Designing a nanobody against a Hymenobacter DUF4180 protein

How can a binder cover greasy side chains without stranding the polar groups that lie among them? That is the problem at this site on the DUF4180 domain-containing protein from Hymenobacter. Its helical part offers leucine, valine and tyrosine, while its strands and loops mix hydrophobic residues with hydroxyls and charges, which are costly to remove from water unless they find new partners.

Target sequence: MSLLILLDEPHLTISYDSRNQWLYTDWVGNQNLRTLQLGCEQIILHLQAEHCRKILNDNTRLSSVHAQARSWVEEGFLKQLAAAGLEYMAWVYSLDFDSRFSTDLTLLRNTQTVVVGFNDLVAAYAWLEKCEAH

Starting nanobody: QGQLVESGGGLVQPGGSLRLSCADAGSTFRRSDAAWYRQAPGKERELVARIMFFGGTDYADFVKGRFTISRDNAKSTLYLQMNSLKPEDTAMYYCARDKFNSDDDSLYWGQGTRVTVSA

Predicted complex (target, then binder):
Amino acid sequence: MSLLILLDEPHLTISYDSRNQWLYTDWVGNQNLRTLQLGCEQIILHLQAEHCRKILNDNTRLSSVHAQARSWVEEGFLKQLAAAGLEYMAWVYSLDFDSRFSTDLTLLRNTQTVVVGFNDLVAAYAWLEKCEAH
Amino acid sequence: QGQLVESGGGLVQPGGSLRLSCADAGSTFRRSDAAWYRQAPGKERELVARIMFFGGTDYADFVKGRFTISRDNAKSTLYLQMNSLKPEDTAMYYCARDKFNSDDDSLYWGQGTRVTVSA
């Protein structure tokens, strides 16, 4: 068994990948600032509870994100992930261009946290596997 | 378990093609690894191909290049495209998936679909 459910909500599923010892985050549908903030709080909670250093962040089923959420992701969520000890995150974009949530993933370049964007979940998974975390 | 239903088997001549389908009525399909196995008469059940929840694939050495596993998570359906079929591919083909959110290593199994490749 590779995935264990930690959170299963209509807008977000968080799973623990026991084979790779990382979180898998699967965003679904439309997100406003509140649903994004609540989901991100749960991601940080479980990252710390499971002592994970890696996240596979899957946005392939994401439909939309309210425009004001971008600054909060950059200033709140990404910063909090780095502070919580995250070392690597694969950020998988939605394949639908109009649904693609873009953010400046380079904001963390002066931290221990490396975030890389992907258009392909298989490539993201393979890259994350090769990352050496401590 | 009665939630996996295979279809698409049949009789085909050597060199022919078949596409197997496996419908999963369960809500956890897209979060599960899934696989095709086969069992020829008098032989052990053996892995043919596996597709993981994220889309990565593994193939048994004997089928690489001829068979393609795929999944459609919106339809909760697993596929096996079998090309260049040989008489030795004759077997019962079973759909399987892992027991998502469980530490039990056993699999859910379908009832199987028969593939016969006539010499």
């Amino acid at each position: 068994m590779s995935l264990l459910i930690l959170l299963d909500e209509p807008h977000l599923t968080i799973s623990y990948d026991s084979r790779n010892q990382w979180l898998y985050t699967d965003w679904v549908g439309n997100q406003n600032l509140r649903t994004l903030q609540l989901g991100c709080e749960q991601i940080i909670l479980h990252l710390q509870a499971e002592h994970c250093r890696k996240i596979l962040n899957d946005n392939t089923r994401l439909s939309s994100v309210h425009a004001q959420a971008r600054s909060w992701v950059e200033e709140g969520f990404l910063k909090q992930l780095a502070a919580a000890g995250l070392e690597y995150m694969a950020w998988v974009y939605s394949l639908d261009f109009d649904s693609r949530f873009s953010t400046d993933l380079t904001l963390l370049r002066n931290t221990q946290t490396v975030v890389v964007g992907f258009n392909d979940l298989v490539a993201a998974y393979a890259w994350l596997e090769k990352c050496e975390a401590h | 378990q009665g939630q996996l239903v295979e279809s698409g088997g049949g009789l085909v001549q050597p060199g022919g093609s078949l596409r197997l389908s496996c419908a999963d009525a369960g809500s956890t399909f897209r979060r599960s690894d899934a696989a095709w196995y086969r069992q020829a008469p008098g032989k052990e059940r053996e892995l043919v191909a596996r597709i993981m929840f994220f889309g990565g694939t593994d193939y048994a050495d004997f089928v690489k290049g001829r068979f393609t596993i795929s999944r459609d998570n919106a339809k909760s359906t697993l596929y096996l495209q079998m090309n260049s079929l040989k008489p030795e591919d004759t077997a019962m083909y079973y759909c399987a998936r892992d027991k998502f959110n469980s530490d039990d290593d056993s699999l859910y199994w379908g009832q199987g679909t028969r593939v016969t490749v006539s010499a």

All the structures and outcomes here are computed from models of the binding interface, and none is measured. Residues are numbered sequentially along each chain, without an antibody numbering scheme. Each step mutates the nanobody's binding loops (CDR1, CDR2 or CDR3) and is compared with the baseline, the best design so far.

What does lysine in place of Arg30, in CDR1, do?

Result: It is predicted to weaken binding, so the starting design remains the baseline. Arg30 forms a salt bridge with target Asp26 and rests against target Arg61 despite their like charges. The lysine variant cannot be placed reliably on the target, which suggests that positive charge alone does not replace arginine.

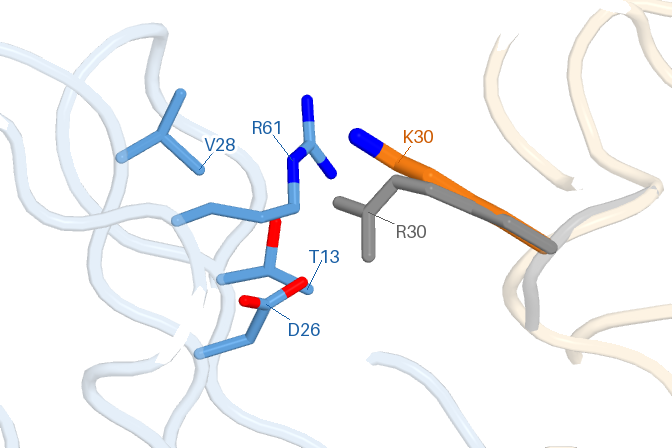
Lysine (orange) in place of Arg30 (gray), laid onto the earlier design's pose, with target Asp26 and Arg61 (blue). These views use one predicted model apiece and draw its polar contacts as dashes; only those that persist from model to model count as bonds in the text.

What about tryptophan in place of Phe53 and tyrosine in place of Phe54, both in CDR2?

Result: The pair is predicted to boost binding greatly and enters the baseline. Position 53 still meets target Leu3, Tyr24 and Tyr125, and position 54 still covers the target's helical Leu121, Val122 and Tyr125. Binder Arg31 also ends up near target Arg61. The larger side chains may fill the same space better, but this step cannot divide the credit.

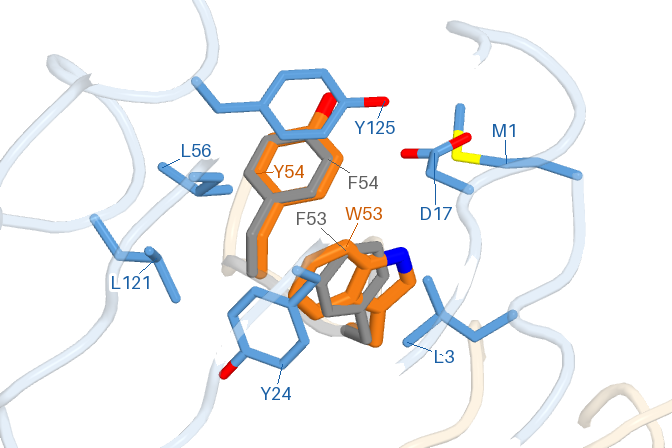
Tryptophan and tyrosine in place of Phe53 and Phe54, with target Leu3, Tyr24, Leu121 and Tyr125.

How does methionine in place of Tyr54 fare?

Result: It is predicted to be highly damaging, and tyrosine stays. Methionine reaches target Leu121 and Tyr125 but loses Val122. A flexible chain probably covers this helical surface less well than a broad, rigid ring.

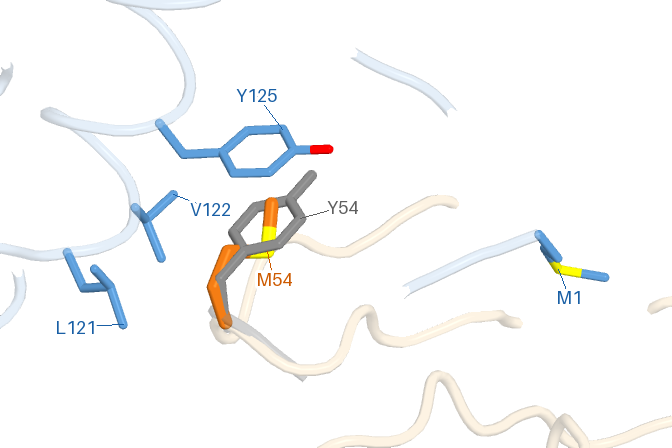
Methionine in place of Tyr54, with target Leu121, Val122 and Tyr125.

What happens with valine in place of Arg31, in CDR1?

Result: The mutation is predicted to be neutral and is not kept. Arginine's salt bridge to target Asp8 goes, as does its proximity to the positive target Arg61. Valine touches target Leu3 and Ile5 and makes a backbone hydrogen bond with Leu3. Binder Asn101 meanwhile gives up its own Leu3 bond and shifts its packing from target Ile5 to Leu4. Gains and losses seem to cancel.

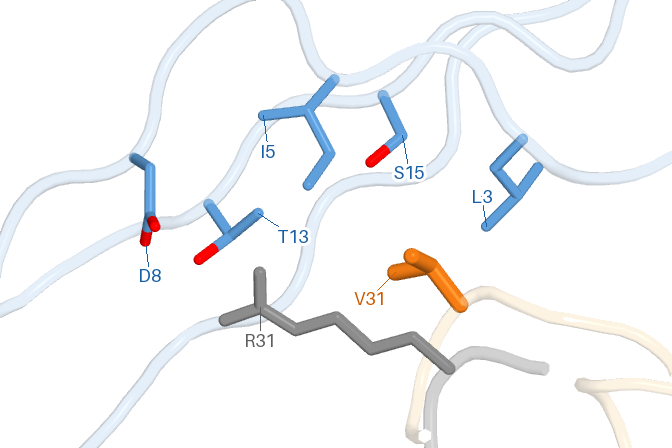
Valine in place of Arg31, with target Leu3, Ile5 and Asp8.

What comes of tryptophan in place of Tyr54, together with methionine in place of Asp98 in CDR3?

Result: Together they are predicted to diminish binding, and both are dropped. Tryptophan meets the same helical residues as tyrosine, while methionine lies against target Met1 and Ser2, where aspartate only grazes Met1. Despite some new contacts nearby, binder Asn101 loses its backbone bond to target Leu3 and its packing against Ile5. Either mutation could be responsible.

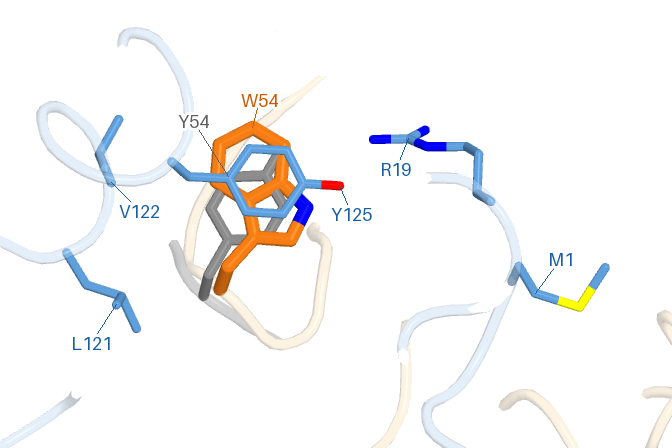
Tryptophan in place of Tyr54, with target Leu121, Val122 and Tyr125.

What does tyrosine in place of Arg31 do?

Result: It is predicted to strengthen binding and joins the baseline. Instead of a salt bridge to target Asp8, there is now a ring against target Leu3, Ile5, Thr13 and Tyr24, with hydrogen bonds to Thr13, Asp26 and Arg61. Tyrosine appears to suit this mixed patch by covering its greasy part and satisfying its polar part. That seems to outweigh binder Arg30 losing its salt bridge and binder Asn101 its packing against Ile5.

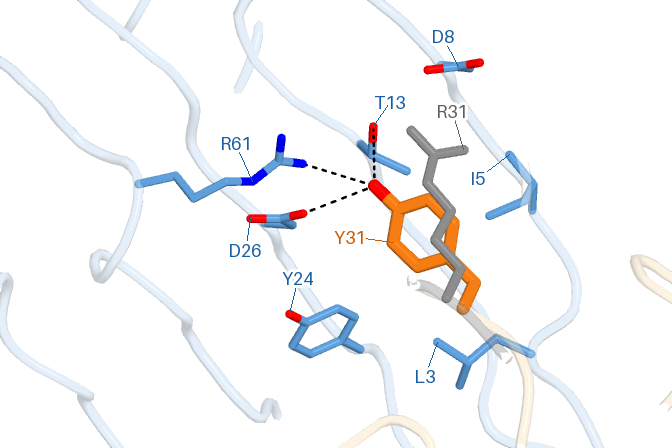
Tyrosine in place of Arg31, with target Leu3, Thr13, Tyr24, Asp26 and Arg61.

How about tyrosine in place of Trp53 and phenylalanine in place of Tyr54?

Result: This combination is predicted to be tolerated, with no clear gain, so the baseline stands. Both positions keep their packing partners. Tyr53 adds hydrogen bonds to target Asp17 and Trp22, which may only repay the cost of taking those groups out of water. More than one aromatic pairing appears to fit.

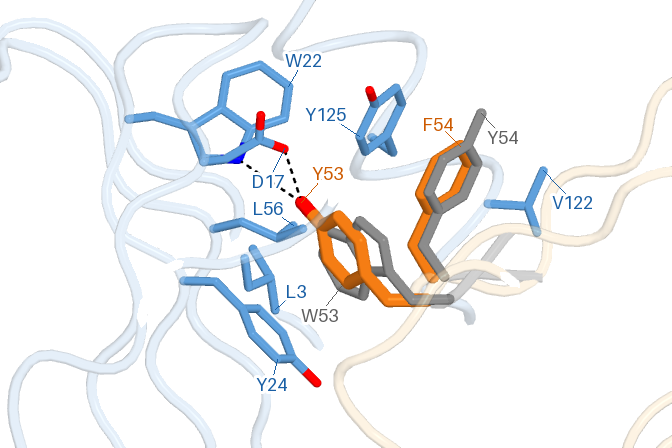
Tyrosine and phenylalanine in place of Trp53 and Tyr54, with target Asp17, Trp22, Val122 and Tyr125.

What is the effect of serine in place of Asp98?

Result: The effect is predicted to be neutral, and aspartate is retained. Aspartate touches target Ser2 and hydrogen bonds to its backbone, whereas serine leans on target Met1. These contacts at the tip of the target chain seem to matter little.

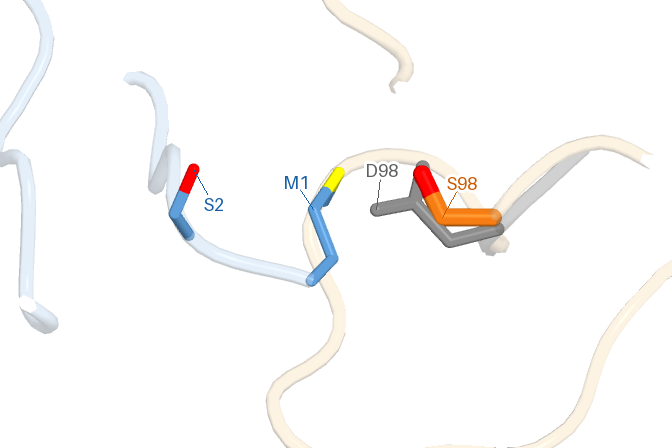
Serine in place of Asp98, with target Met1 and Ser2.

How does valine in place of Phe100, in CDR3, fare?

Result: Valine is predicted to be beneficial and is carried forward. Like phenylalanine, it sits against target Ile5. Binder Asn101 regains its packing there, while binder Tyr31 loses its own. The smaller side chain may let CDR3 settle more comfortably along the target strand.

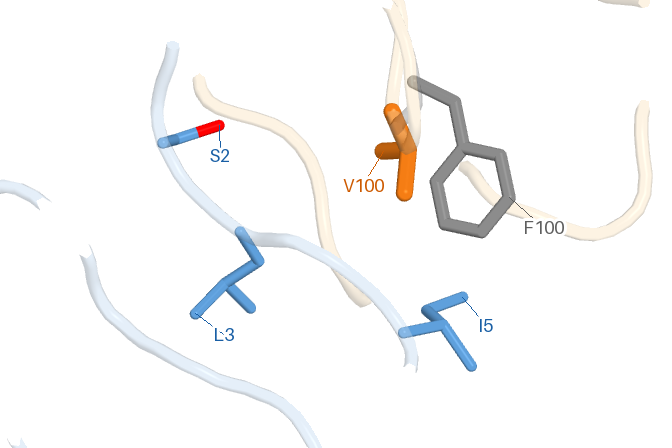
Valine in place of Phe100, with target Ser2, Leu3 and Ile5.

And valine in place of Trp53?

Result: Here valine is predicted to be deleterious, so tryptophan stays. In the baseline, Trp53 spans target Leu3, Tyr24, Leu56 and Tyr125. Valine reaches only Met1 and Leu3, and binder Tyr54 slips off target Val122. Valine is probably too short to fill this hydrophobic hollow.

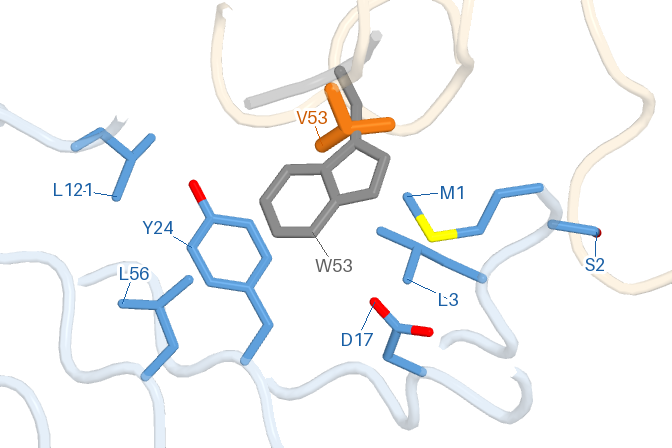
Valine in place of Trp53, with target Met1, Leu3, Tyr24 and Leu56.

What happens with glutamine in place of Arg30?

Result: The mutation is predicted to diminish binding and is set aside. Glutamine removes the like-charge pairing with target Arg61 but hardly reaches that residue. Binder Tyr31 regains target Ile5 yet loses contact with Tyr24 and its hydrogen bonds to Asp26 and Arg61. Arginine's flat end group may stack on Arg61 and help organize this patch.

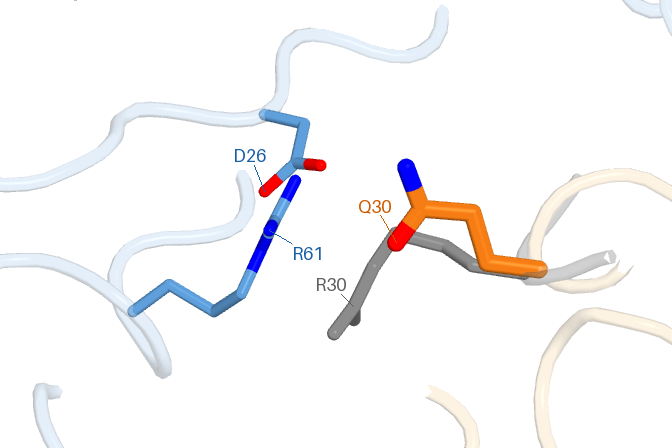
Glutamine in place of Arg30, with target Asp26 and Arg61.

What does glycine in place of Asp98 do?

Result: Glycine is predicted to be tolerated, leaving the baseline unchanged. Both residues only brush target Ser2 in these models, so the side chain seems dispensable. New hydrogen bonds from binder Tyr31 and Asp33 to the target backbone bring no evident gain.

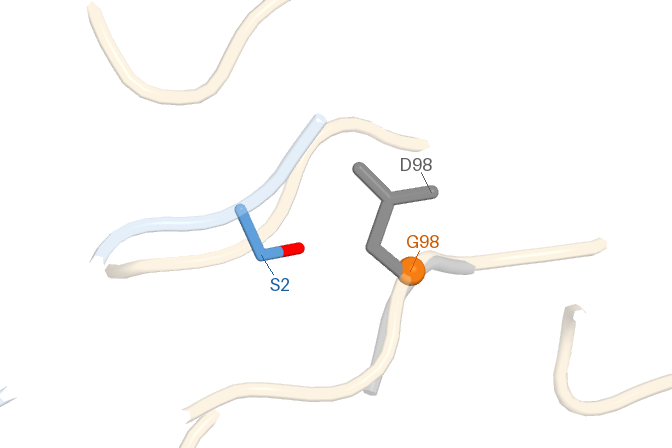
Glycine in place of Asp98, with target Ser2.

What about tryptophan in place of Asp33, in CDR1, with glutamine in place of Trp53?

Result: The pair is predicted to weaken binding severely and is discarded. The baseline has a salt bridge from Asp33 to target Arg19 and a large ring in the hydrophobic hollow. The variant removes both groups and has no dependable modelled position on the target. Either loss, or the added bulk at position 33, could be the cause.

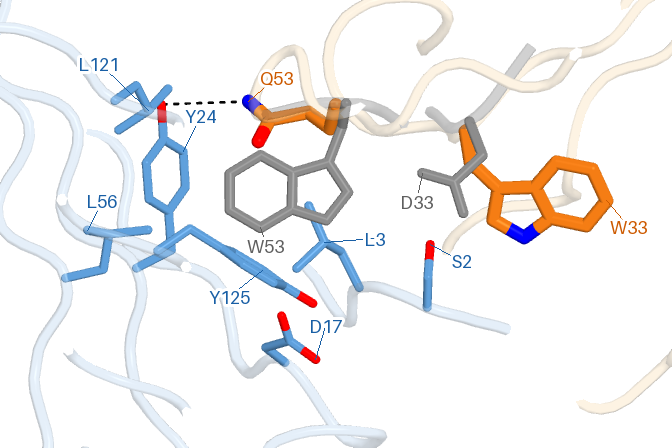
Tryptophan and glutamine in place of Asp33 and Trp53, with target Leu3, Tyr24, Leu56 and Tyr125.

What comes of leucine in place of Met52 and serine in place of Trp53, both in CDR2?

Result: They are predicted to be strongly deleterious, and neither is kept. How this variant would sit on the target is uncertain. Met52 has no consistent target contact, so losing tryptophan's packing to a small polar residue is the likelier explanation, though the step does not isolate it.

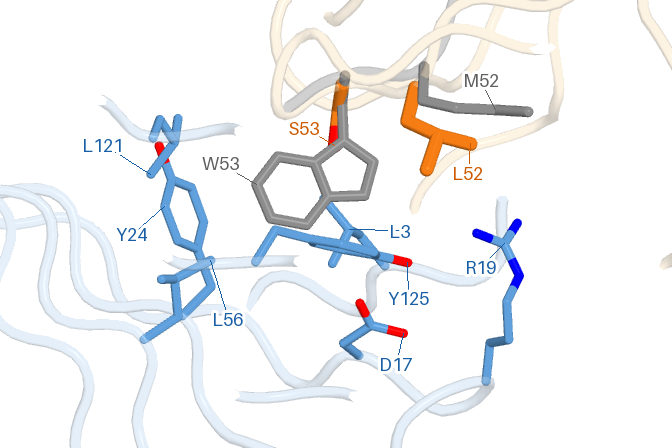
Leucine and serine in place of Met52 and Trp53, with target Leu3, Tyr24, Leu56 and Tyr125.

How does tyrosine in place of Arg30 fare alongside isoleucine in place of Ser102 in CDR3?

Result: The combination is predicted to be damaging, and the baseline holds. Tyrosine keeps arginine's contact with target Arg61 and adds a hydrogen bond to it. Isoleucine just skims target Met1, while serine has no steady partner. These contacts do not explain the decline.

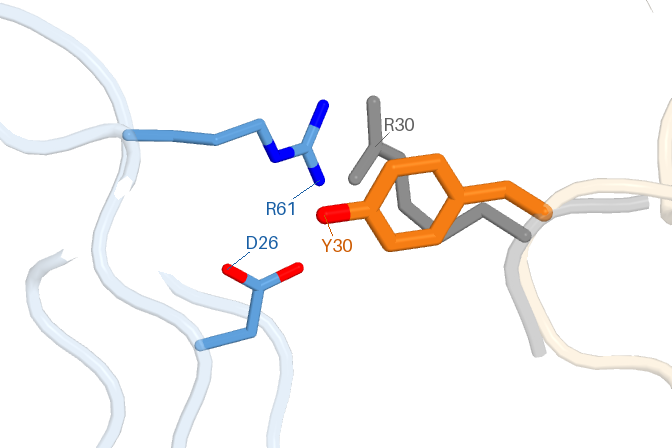
Tyrosine in place of Arg30, with target Asp26 and Arg61.

What happens with phenylalanine in place of Tyr31 and glycine in place of Tyr54?

Result: These mutations are predicted to diminish binding sharply, so both tyrosines stay. No trustworthy arrangement of the complex emerges. Phenylalanine lacks a hydroxyl to offer target Thr13, Asp26 and Arg61, and glycine has no ring to cover the target helix. Both losses may contribute.

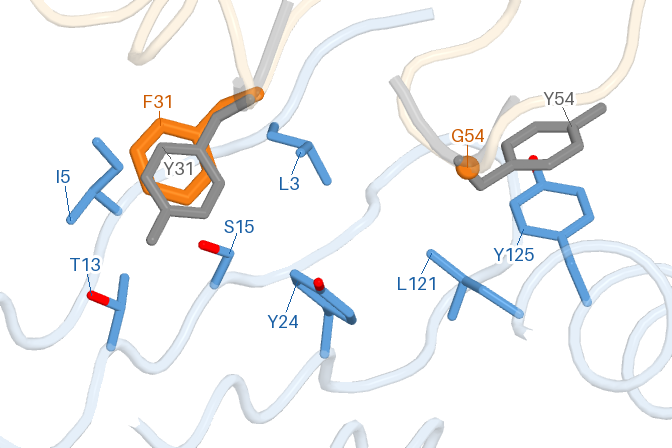
Phenylalanine and glycine in place of Tyr31 and Tyr54, with target Thr13, Tyr24, Leu121 and Tyr125.

What about isoleucine in place of Trp53 and phenylalanine in place of Val100?

Result: This pair is predicted to weaken binding greatly and is not adopted. Isoleucine touches target Met1 and Leu3 but misses Tyr24, Leu56 and Tyr125, and position 100 moves from target Ile5 to Leu4. Binder Arg30 recovers its salt bridge, but Tyr31 loses its bond to target Arg61 and Tyr54 its contact with target Val122. Earlier steps suggest that both mutations carry a cost.

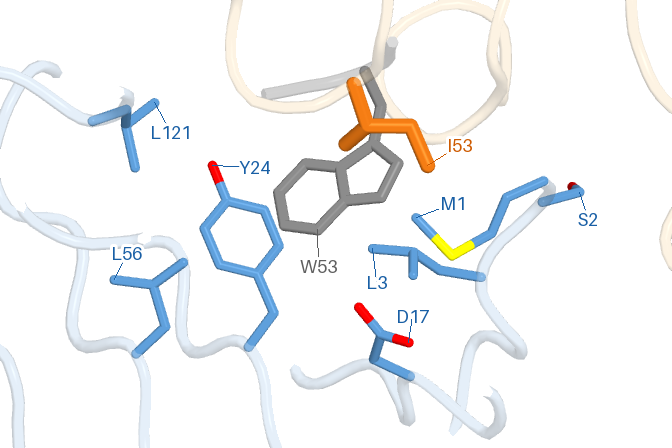
Isoleucine in place of Trp53, with target Met1, Leu3, Tyr24 and Leu56.

The best design of the series differs from the start in carrying Tyr31, Trp53, Tyr54 and Val100. It is predicted to bind far better, and its interface is modelled with confidence.

Final nanobody: QGQLVESGGGLVQPGGSLRLSCADAGSTFRYSDAAWYRQAPGKERELVARIMWYGGTDYADFVKGRFTISRDNAKSTLYLQMNSLKPEDTAMYYCARDKVNSDDDSLYWGQGTRVTVSA

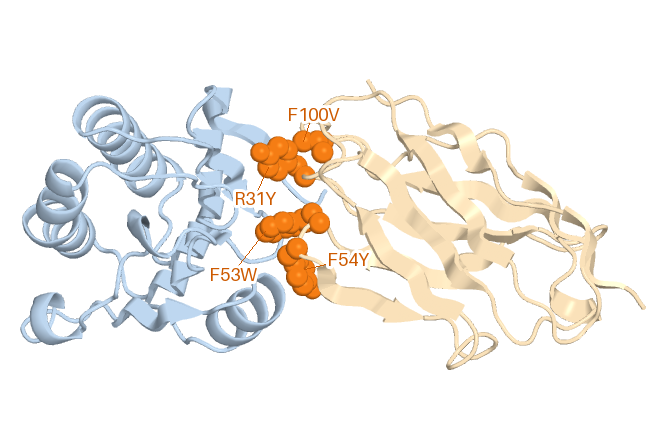
The whole final complex, with the target pale blue, the binder pale orange and the side chains that differ from the start as orange spheres.

What, then, does this target want from a binder? The predictions favor aromatic rings at binder positions 53 and 54, the first among target Leu3, Tyr24, Leu56 and Tyr125, the second across Leu121, Val122 and Tyr125. Tryptophan followed by tyrosine does about as well as tyrosine followed by phenylalanine. In CDR1 they favor Tyr31, with a ring and a hydroxyl for the mixed strand surface, and Arg30 against target Arg61. Binder Asp33 pairs with target Arg19, though it is never varied alone. In CDR3, compact valine is preferred to phenylalanine at position 100, beside Asn101 and its hydrogen bonds to the target backbone, while position 98 accepts aspartate, serine or glycine.

The predictions argue against giving up either CDR2 ring, even for another hydrophobic side chain, and against replacing Arg30 merely because it sits near a like charge.